Designing a minibinder against a Flavobacterium acetyltransferase

A protein surface that mixes hydrophobic side chains, charged groups and exposed backbone poses a chemical problem: a binder must cover the greasy parts while compensating the polar ones for the water they lose. Here that surface belonged to a GNAT family N-acetyltransferase from Flavobacterium, and the binder was a helical protein of 84 residues. All structures were computed, so every effect on binding is a prediction and none is a measurement.

Target sequence: MNMNKIDLVTIVPFSQEYKTAIKTLNEEWLQLHFKIEAEDERVLSDPKKHIIDQGGHIYYAFLENQIVGTVSLIKVNDNAYELSKMAVSSKYQGYGIGKKLLEHVIKEAQAIKIDKLLLYSNRKLKSALHLYYQHGFIEVPLGATNYERADIKMERNMK

Starting binder: DAEALLALLKSPNPKDEEAVIKQLLEIMKRLYKNGKYKEAKELYKAIVRAYVKNGDKYSKTFKKQFSQFVKKVHKKFVKKEENQ

Predicted starting complex, target first:
């Protein structure tokens, strides 16, 4: 039986070889849909310092010898992580890469044994919100946010 | 055995890792040829994870060889999109 392209998508951790991929992918995605905000510039200028060194994780989707998507877990506190910096290359839309990244993040969050996984999004991103609802996220009050573009907050109970 | 070879990839020596990855790629291709597609897929992914972790330490020649192997995997084993 032949493999589909999505069957060869491999989720891998951040590495020195591909250290700039998170910035490149997120800036491409933001410029298509929103604006690059000051908080984006801060985090993406040094993802190791602002994500990994803070107890977070960066994951990449590898396909055809390149990084085609990314997502991060940013530590909020000992019991909660934020799913953030999700971006898929415009050339690789429609293959289910975003779903693969989300599934991996949920699996990793389960392994960390935290109480909840949270995210901020925008209501215009209908496909993304549908995907989050399908994976057990529910809308919660927005509260304070570091991003002007965020108009919805969602959480998933990890217990 | 693929499991023993995968364990060797935790070594810090890049030259040994390059040779081991080449052997693992041959094992993966044999699994696919013999109809063990699930095992071939999982082995390929394990090889990719190992490669990406230490990629900045591998030789330029090996990186080119790995890129060619990835292209072969796609051309030989992946169904064409227009046939979907």
């Amino acid at each position: 039986m032949n493999m589909n392209k999505i069957d060869l998508v491999t989720i891998v951790p951040f590495s020195q070889e591909y250290k700039t991929a998170i910035k490149t992918l997120n800036e491409e995605w933001l410029q298509l849909h929103f604006k690059i905000e000051a908080e984006d510039e801060r985090v993406l200028s040094d993802p190791k310092k602002h994500i990994i060194d803070q107890g977070g994780h960066i994951y990449y989707a590898f396909l055809e010898n390149q990084i085609v998507g990314t997502v991060s877990l940013i530590k909020v506190n000992d019991n909660a992580y934020e799913l953030s910096k999700m971006a898929v290359s415009s050339k690789y839309q429609g293959y289910g890469i975003g779903k693969k990244l989300l599934e991996h993040v949920i699996k990793e969050a389960q392994a960390i044994k935290i109480d909840k996984l949270l995210l901020y999004s925008n209501r215009k991103l209908k496909s993304a919100l549908h995907l989050y609802y399908q994976h057990g996220f529910i809308e919660v009050p927005l509260g304070a946010t570091n991003y002007e573009r965020a108009d919805i907050k969602m959480e998933r109970n990890m217990k | 055995d693929a499991e023993a070879l995968l364990a060797l990839l935790k070594s810090p020596n890049p030259k040994d890792e390059e040779a081991v990855i080449k052997q693992l790629l041959e094992i993966m291709k044999r699994l696919y040829k013999n109809g063990k597609y699930k095992e071939a897929k999982e082995l390929y992914k394990a090889i990719v994870r190992a490669y990406v972790k230490n990629g900045d330490k591998y030789s330029k020649t090996f990186k080119k060889q790995f890129s060619q192997f990835v292209k072969k995997v796609h051309k030989k084993f992946v169904k064409k999109e227009e046939n979907q």

At the start, the binder's third helix lay across target Leu8, Thr10, Val12 and Phe62. Its fourth helix met target Glu64 and Asn65, and its tail ran beside the target's N-terminus. Each round altered the parent sequence, meaning the best design up to that point.

Round 1 placed V52H in the binder and gave what was likely a better binder than the parent sequence. Val52, on the third helix, had rested against target Val12, Tyr18 and Phe62, with a backbone hydrogen bond to Ser15. Histidine kept only the Val12 and Phe62 contacts. Nearby, binder Asp56 gained a hydrogen bond to the backbone of target Gln16, while binder Lys63 lost its salt bridge to target Glu17. This exchange did not clearly explain the gain. V52H was carried forward.

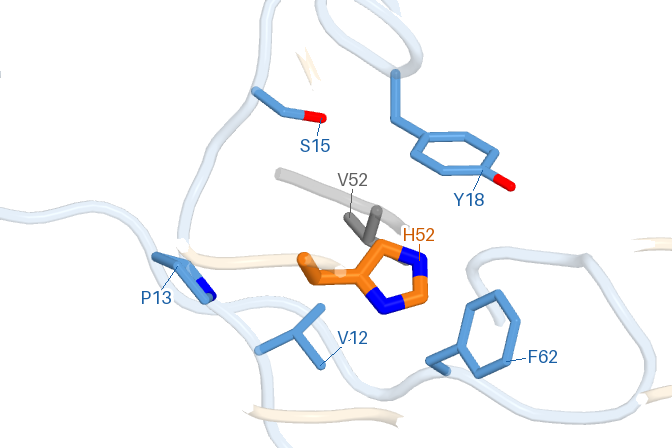
V52H is shown near target Val12, Tyr18 and Phe62, with the old side chain gray, the new one orange and target residues blue. The close-ups each come from a single predicted structure, whose polar contacts are dashed; the discussion ignores those that don't recur across predictions.

In round 2, R49Q/K53N/E81P seemed strongly unfavorable to predicted binding. On the third helix, Arg49 had leaned on target Thr10, which glutamine only grazed, and position 53 stayed marginal. In the tail, Glu81 had formed a salt bridge with target Lys5 and a hydrogen bond with target Tyr95. Proline, lacking a carboxylate, made neither. That loss was a plausible cause, though it was not tested alone. The changes were dropped.

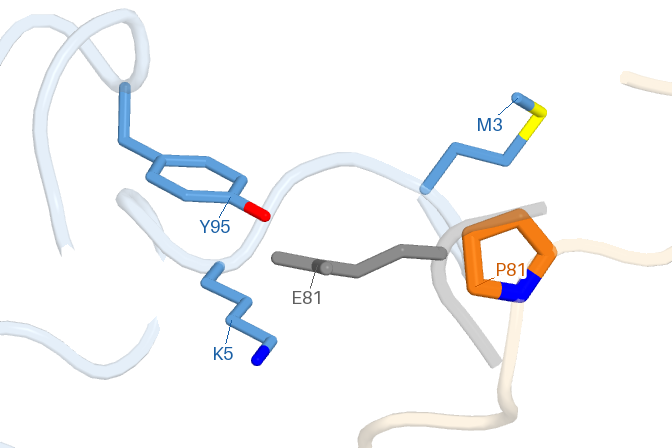
E81P is shown with target Met3, Lys5 and Tyr95.

Under K41V/G55R, in round 3, the computed affinity moved upward. Both positions lay on the third helix. Val41 still touched target Met3 and Asp7, giving up the lysine's salt bridge to Asp7. Gly55 had made no lasting contact, whereas arginine reached target Glu17 and Tyr18 and paired its positive charge with the glutamate. Binder His52 also gained a hydrogen bond to target Tyr18. The arginine's reach offered a reasonable explanation, but the credit belonged to the pair, and both joined V52H in the parent sequence.

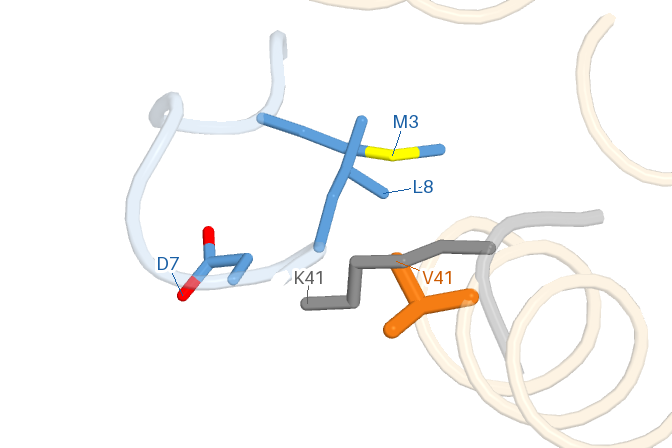
K41V is shown with target Met3, Asp7 and Leu8.

When V48A/K79E was applied in round 4, the hold on the target was expected to weaken sharply. Val48, midway along the third helix, had spanned target Thr10 and Phe62, and the shorter alanine reached only Thr10. In the tail, position 79 stayed against target Asn2 but lost its main-chain hydrogen bond with target Met3. Reduced hydrophobic cover, a loosened tail or both could have been responsible. Neither change was kept.

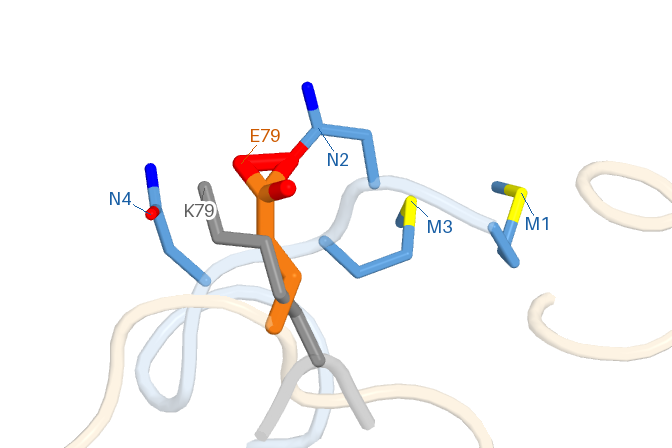
K79E is shown beside target Met1 through Asn4.

K45Q, in round 5, made predicted binding no different to speak of. Like the lysine, this third-helix glutamine lay against target Thr10, and its amide added hydrogen bonds to the backbone of target Asp7 and Val9. Such bonds often just replace bonds to water, which may be why they brought no benefit. The parent sequence kept Lys45.

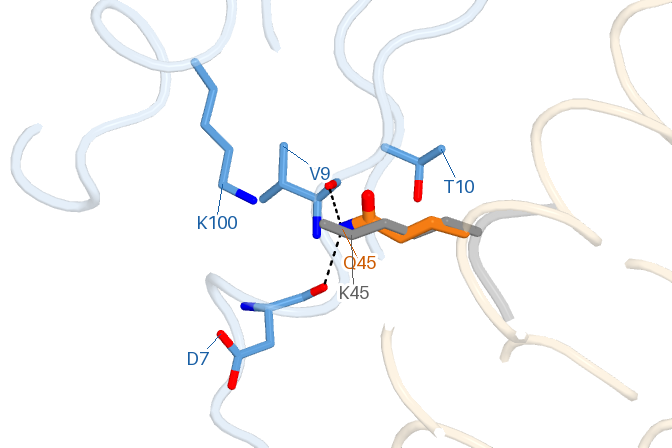
K45Q is shown with target Asp7, Val9, Thr10 and Lys100.

The change in round 6, Y51F, left modelled affinity essentially as it was. It removed a hydroxyl from a third-helix side chain, and neither ring made sustained contact with the target, consistent with the neutral result. Tyr51 stayed.

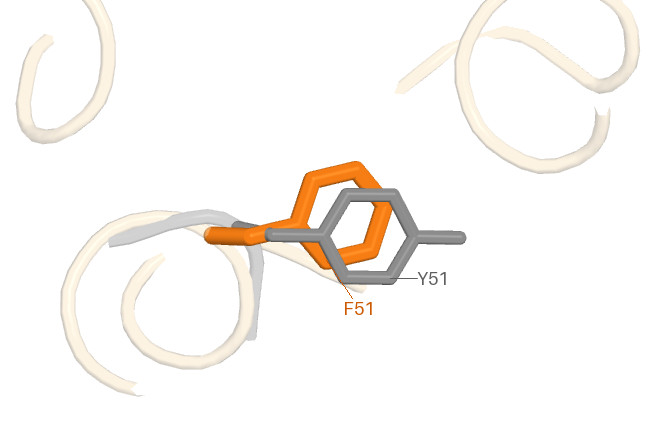
Y51F is shown with no target residue near enough to draw.

Round 7 put V70Y in the binder, and the prediction was a much poorer binder than the parent sequence. On the fourth helix, Val70 had sat against target Phe62, Glu64 and Asn65. Tyrosine retained these neighbors and added a hydrogen bond to the Glu64 backbone. Elsewhere, however, binder Tyr32 lost target Asn2 and Met3, and binder Lys45 lost target Thr10. The bulky ring may have shifted how the whole binder sat. Valine was retained.

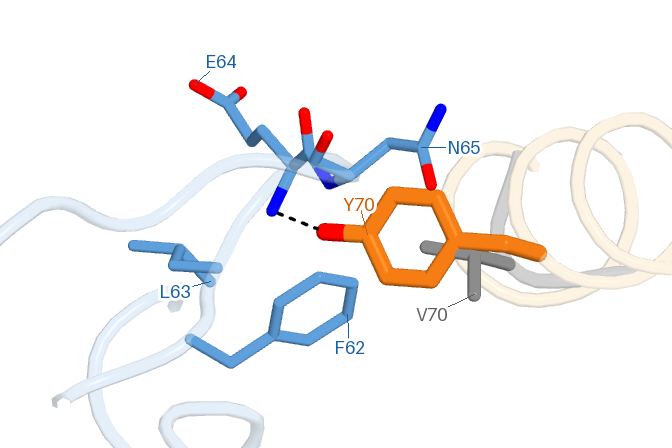
V70Y is shown beside target Phe62 through Asn65.

In round 8, it seemed from the models that R55W/K63N was unfavorable to binding. Arg55 and the fourth-helix Lys63 had each formed a salt bridge with target Glu17 in this parent sequence. Tryptophan touched and hydrogen-bonded to that glutamate but no longer met target Tyr18, and Asn63 fell out of contact. Taken together, the changes suggested that this carboxylate preferred positively charged partners. Both were discarded.

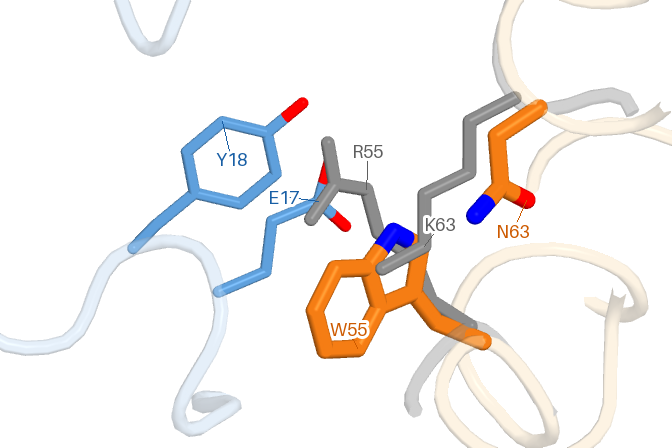
R55W/K63N is shown with target Glu17 and Tyr18.

Under D56K/V78W, in round 9, predicted affinity fell steeply. Asp56, on the third helix, had sat near the like charge of target Glu17, and Lys56 made a backbone hydrogen bond to that residue. In the tail, tryptophan kept valine's contacts with target Lys5 and Leu8 and added Asn4. Yet hydrogen bonds vanished between binder Tyr32 and target Asn2, and between the backbones of binder Phe77 and target Met3. A disturbed fit along the target's N-terminus was one possible reading, with neither change isolated. The parent sequence stood.

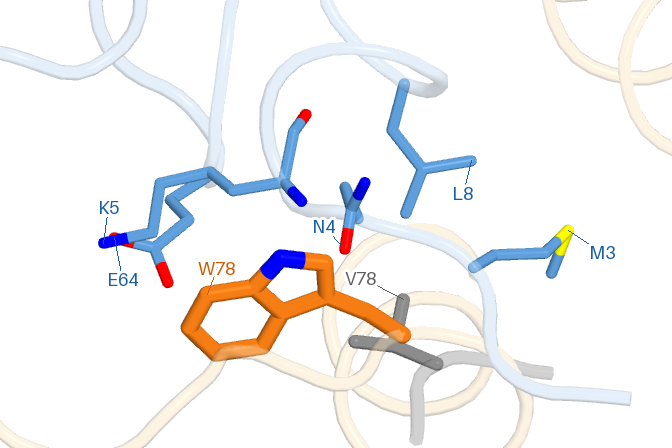
V78W is shown with target Met3, Asn4, Lys5 and Leu8.

With H52Y/F77V applied in round 10, binding was predicted to weaken greatly. Tyr52 covered target Val12, Tyr18 and Phe62 as histidine had, but lacked its hydrogen bond to Tyr18. Val77 touched target Met3, Asn4 and Leu8, without the main-chain bond that Phe77 had made to Met3. Binder Val48 also parted from target Phe62, and binder Lys63 from target Glu17, so the cost may have been spread across the interface. The pair was set aside.

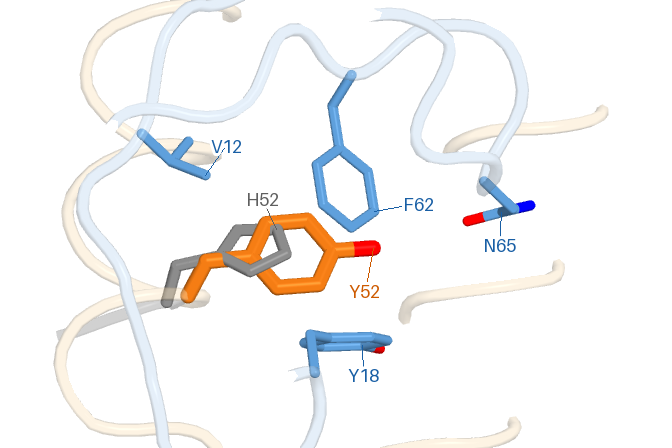
H52Y is shown with target Val12, Tyr18, Phe62 and Asn65.

D56Y, in round 11, made computed binding weaker. Tyrosine removed the negative charge beside target Glu17 but hardly reached that residue. Binder Tyr32 lost target Asn2 and Met3, and binder Val70 lost target Glu64. The local contacts did not explain the decline, but relieving an apparent repulsion was evidently no guarantee of improvement. Asp56 remained.

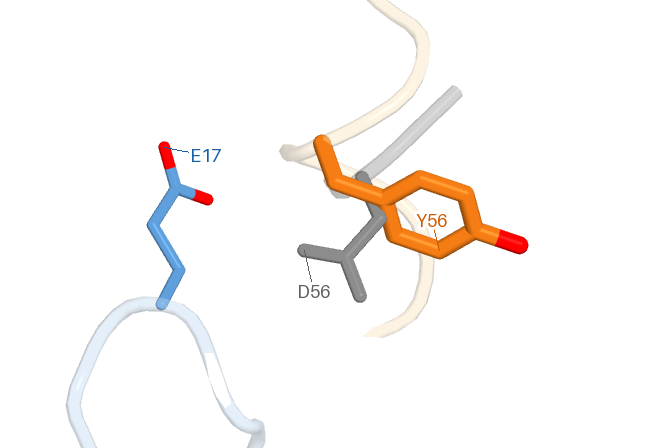
D56Y is shown with target Glu17.

The changes in round 12, V41M/Y44W/R49W, greatly weakened predicted affinity. All enlarged third-helix side chains. Met41 kept target Met3 and traded Asp7 for Leu8. Tyr44 had rested on target Leu8, whereas Trp44 merely brushed Thr10. Trp49 replaced a marginal arginine and spread over target Ile11, Val12, Pro13, Tyr59 and His104. The combined bulk perhaps disrupted the existing fit more than the new surface repaid. None was adopted.

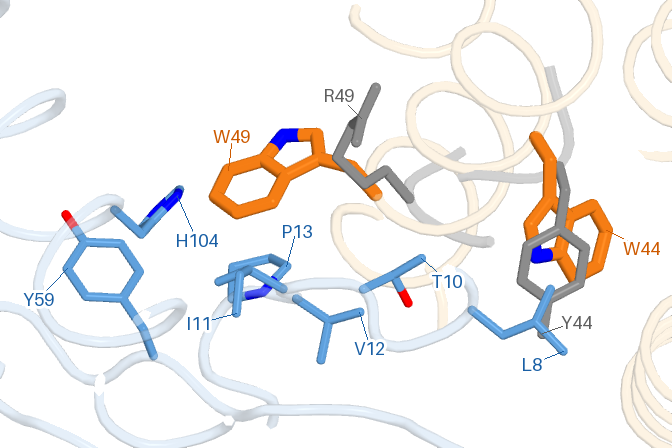
Y44W/R49W is shown with target Leu8, Thr10 through Pro13, Tyr59 and His104.

Round 13 placed V41T in the binder, leaving it likely on par with the parent sequence. Threonine, similar in shape to valine but more polar, kept the contact with target Asp7 and lost that with Met3. A purely hydrophobic side chain therefore appeared unnecessary here. The parent sequence kept Val41.

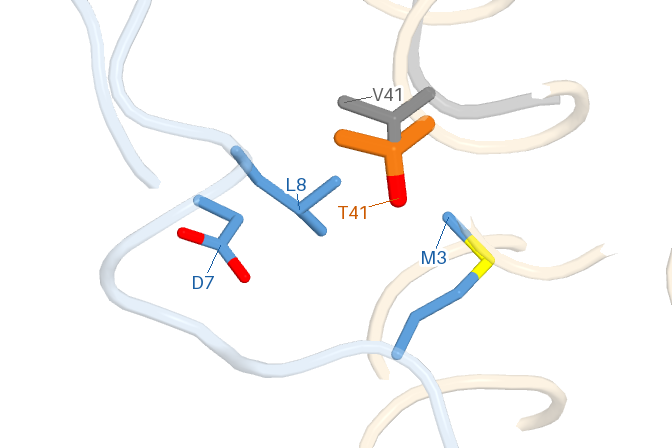
V41T is shown with target Met3, Asp7 and Leu8.

In round 14, E26K/K75E/F77A seemed favorable to predicted binding. Positions 26 and 75, on the second and fourth helices, had no persistent target contact before or after their charge reversals. Ala77 lost the main-chain bond that Phe77 had made to target Met3, but lay against both Met3 and Lys5. The tail rearranged: binder Lys79 also gave up its backbone bond to Met3, while binder Val78 exchanged packing against target Lys5 and Leu8 for backbone pairing with Met3 and Lys5. Binder Tyr37 gained target Asn2 and Met3. The small alanine may have allowed this new register, although the charge reversals could also have contributed. All three were carried forward.

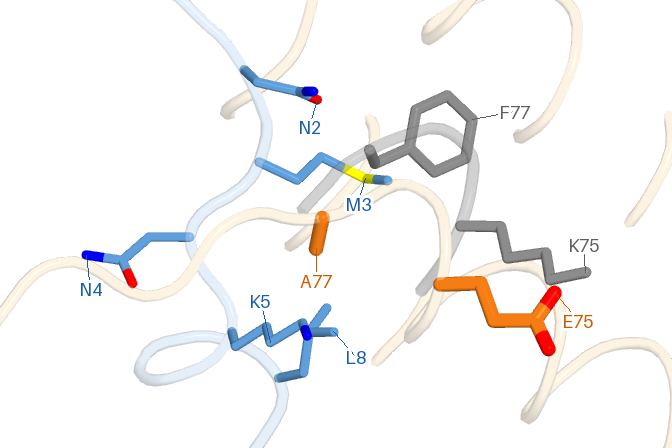
K75E/F77A is shown with target Asn2 through Lys5 and Leu8.

Under K76E/V78A, in round 15, modelled affinity moved downward. Lys76, at the end of the fourth helix, had made a backbone hydrogen bond to target Asn2, and Val78 had paired with target Met3 and Lys5. Neither replacement stayed in contact. Side chains influence backbone shape, and valine favors extended conformations more than alanine does, so the pair may have unsettled the tail. Both were dropped.

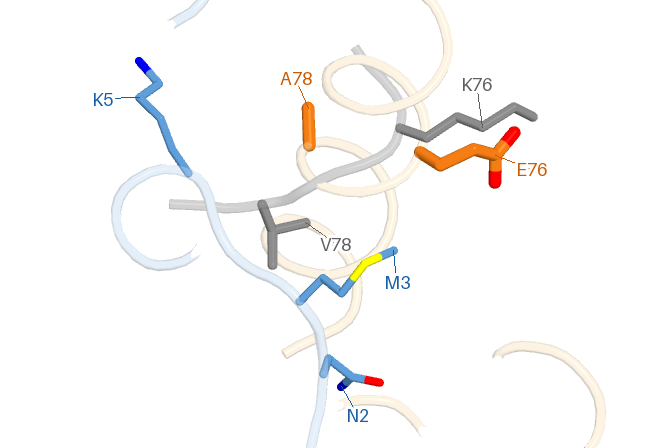
K76E/V78A is shown with target Asn2, Met3 and Lys5.

The best design overall came from round 14. It carried E26K/K41V/V52H/G55R/K75E/F77A and was predicted to bind far better than the start, with a confidently modelled interface.

Final binder: DAEALLALLKSPNPKDEEAVIKQLLKIMKRLYKNGKYKEAVELYKAIVRAYHKNRDKYSKTFKKQFSQFVKKVHEKAVKKEENQ

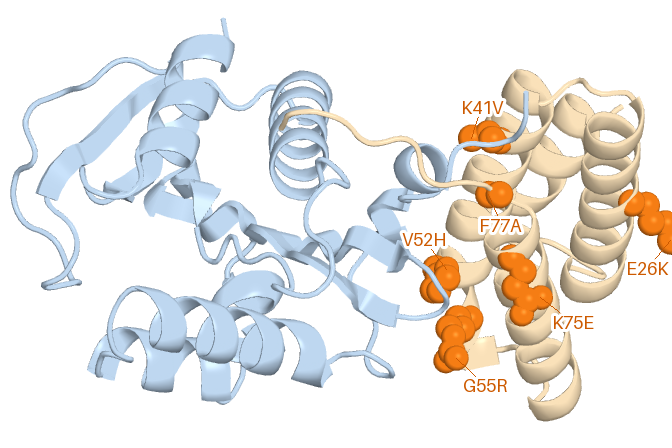
The final complex is shown with the target pale blue, the binder pale orange and side chains that differ from the start as orange spheres.

The predictions favored a closely fitted hydrophobic center, with binder Tyr44 on target Leu8, valines at 48 and 70 against target Phe62, and histidine at 52 beside target Val12, Tyr18 and Phe62. At one edge they favored positive side chains, binder Arg55 and Lys63, around target Glu17. At the other, the best design held the target's N-terminus with Tyr32, Tyr37, a small residue at 77 and the backbone of Lys76 and Val78. Binder positions 41, 45 and 51 tolerated modest substitutions.

The predictions argued against tyrosine at binder position 56 or 70. Less specifically, because those changes came in groups, they also disfavored crowding the third helix with large residues, shortening Val48 or Val78, removing the positive charges near target Glu17, and putting proline in place of binder Glu81. Extra local contacts often came with poorer predicted binding, so each was best judged alongside what happened across the rest of the interface.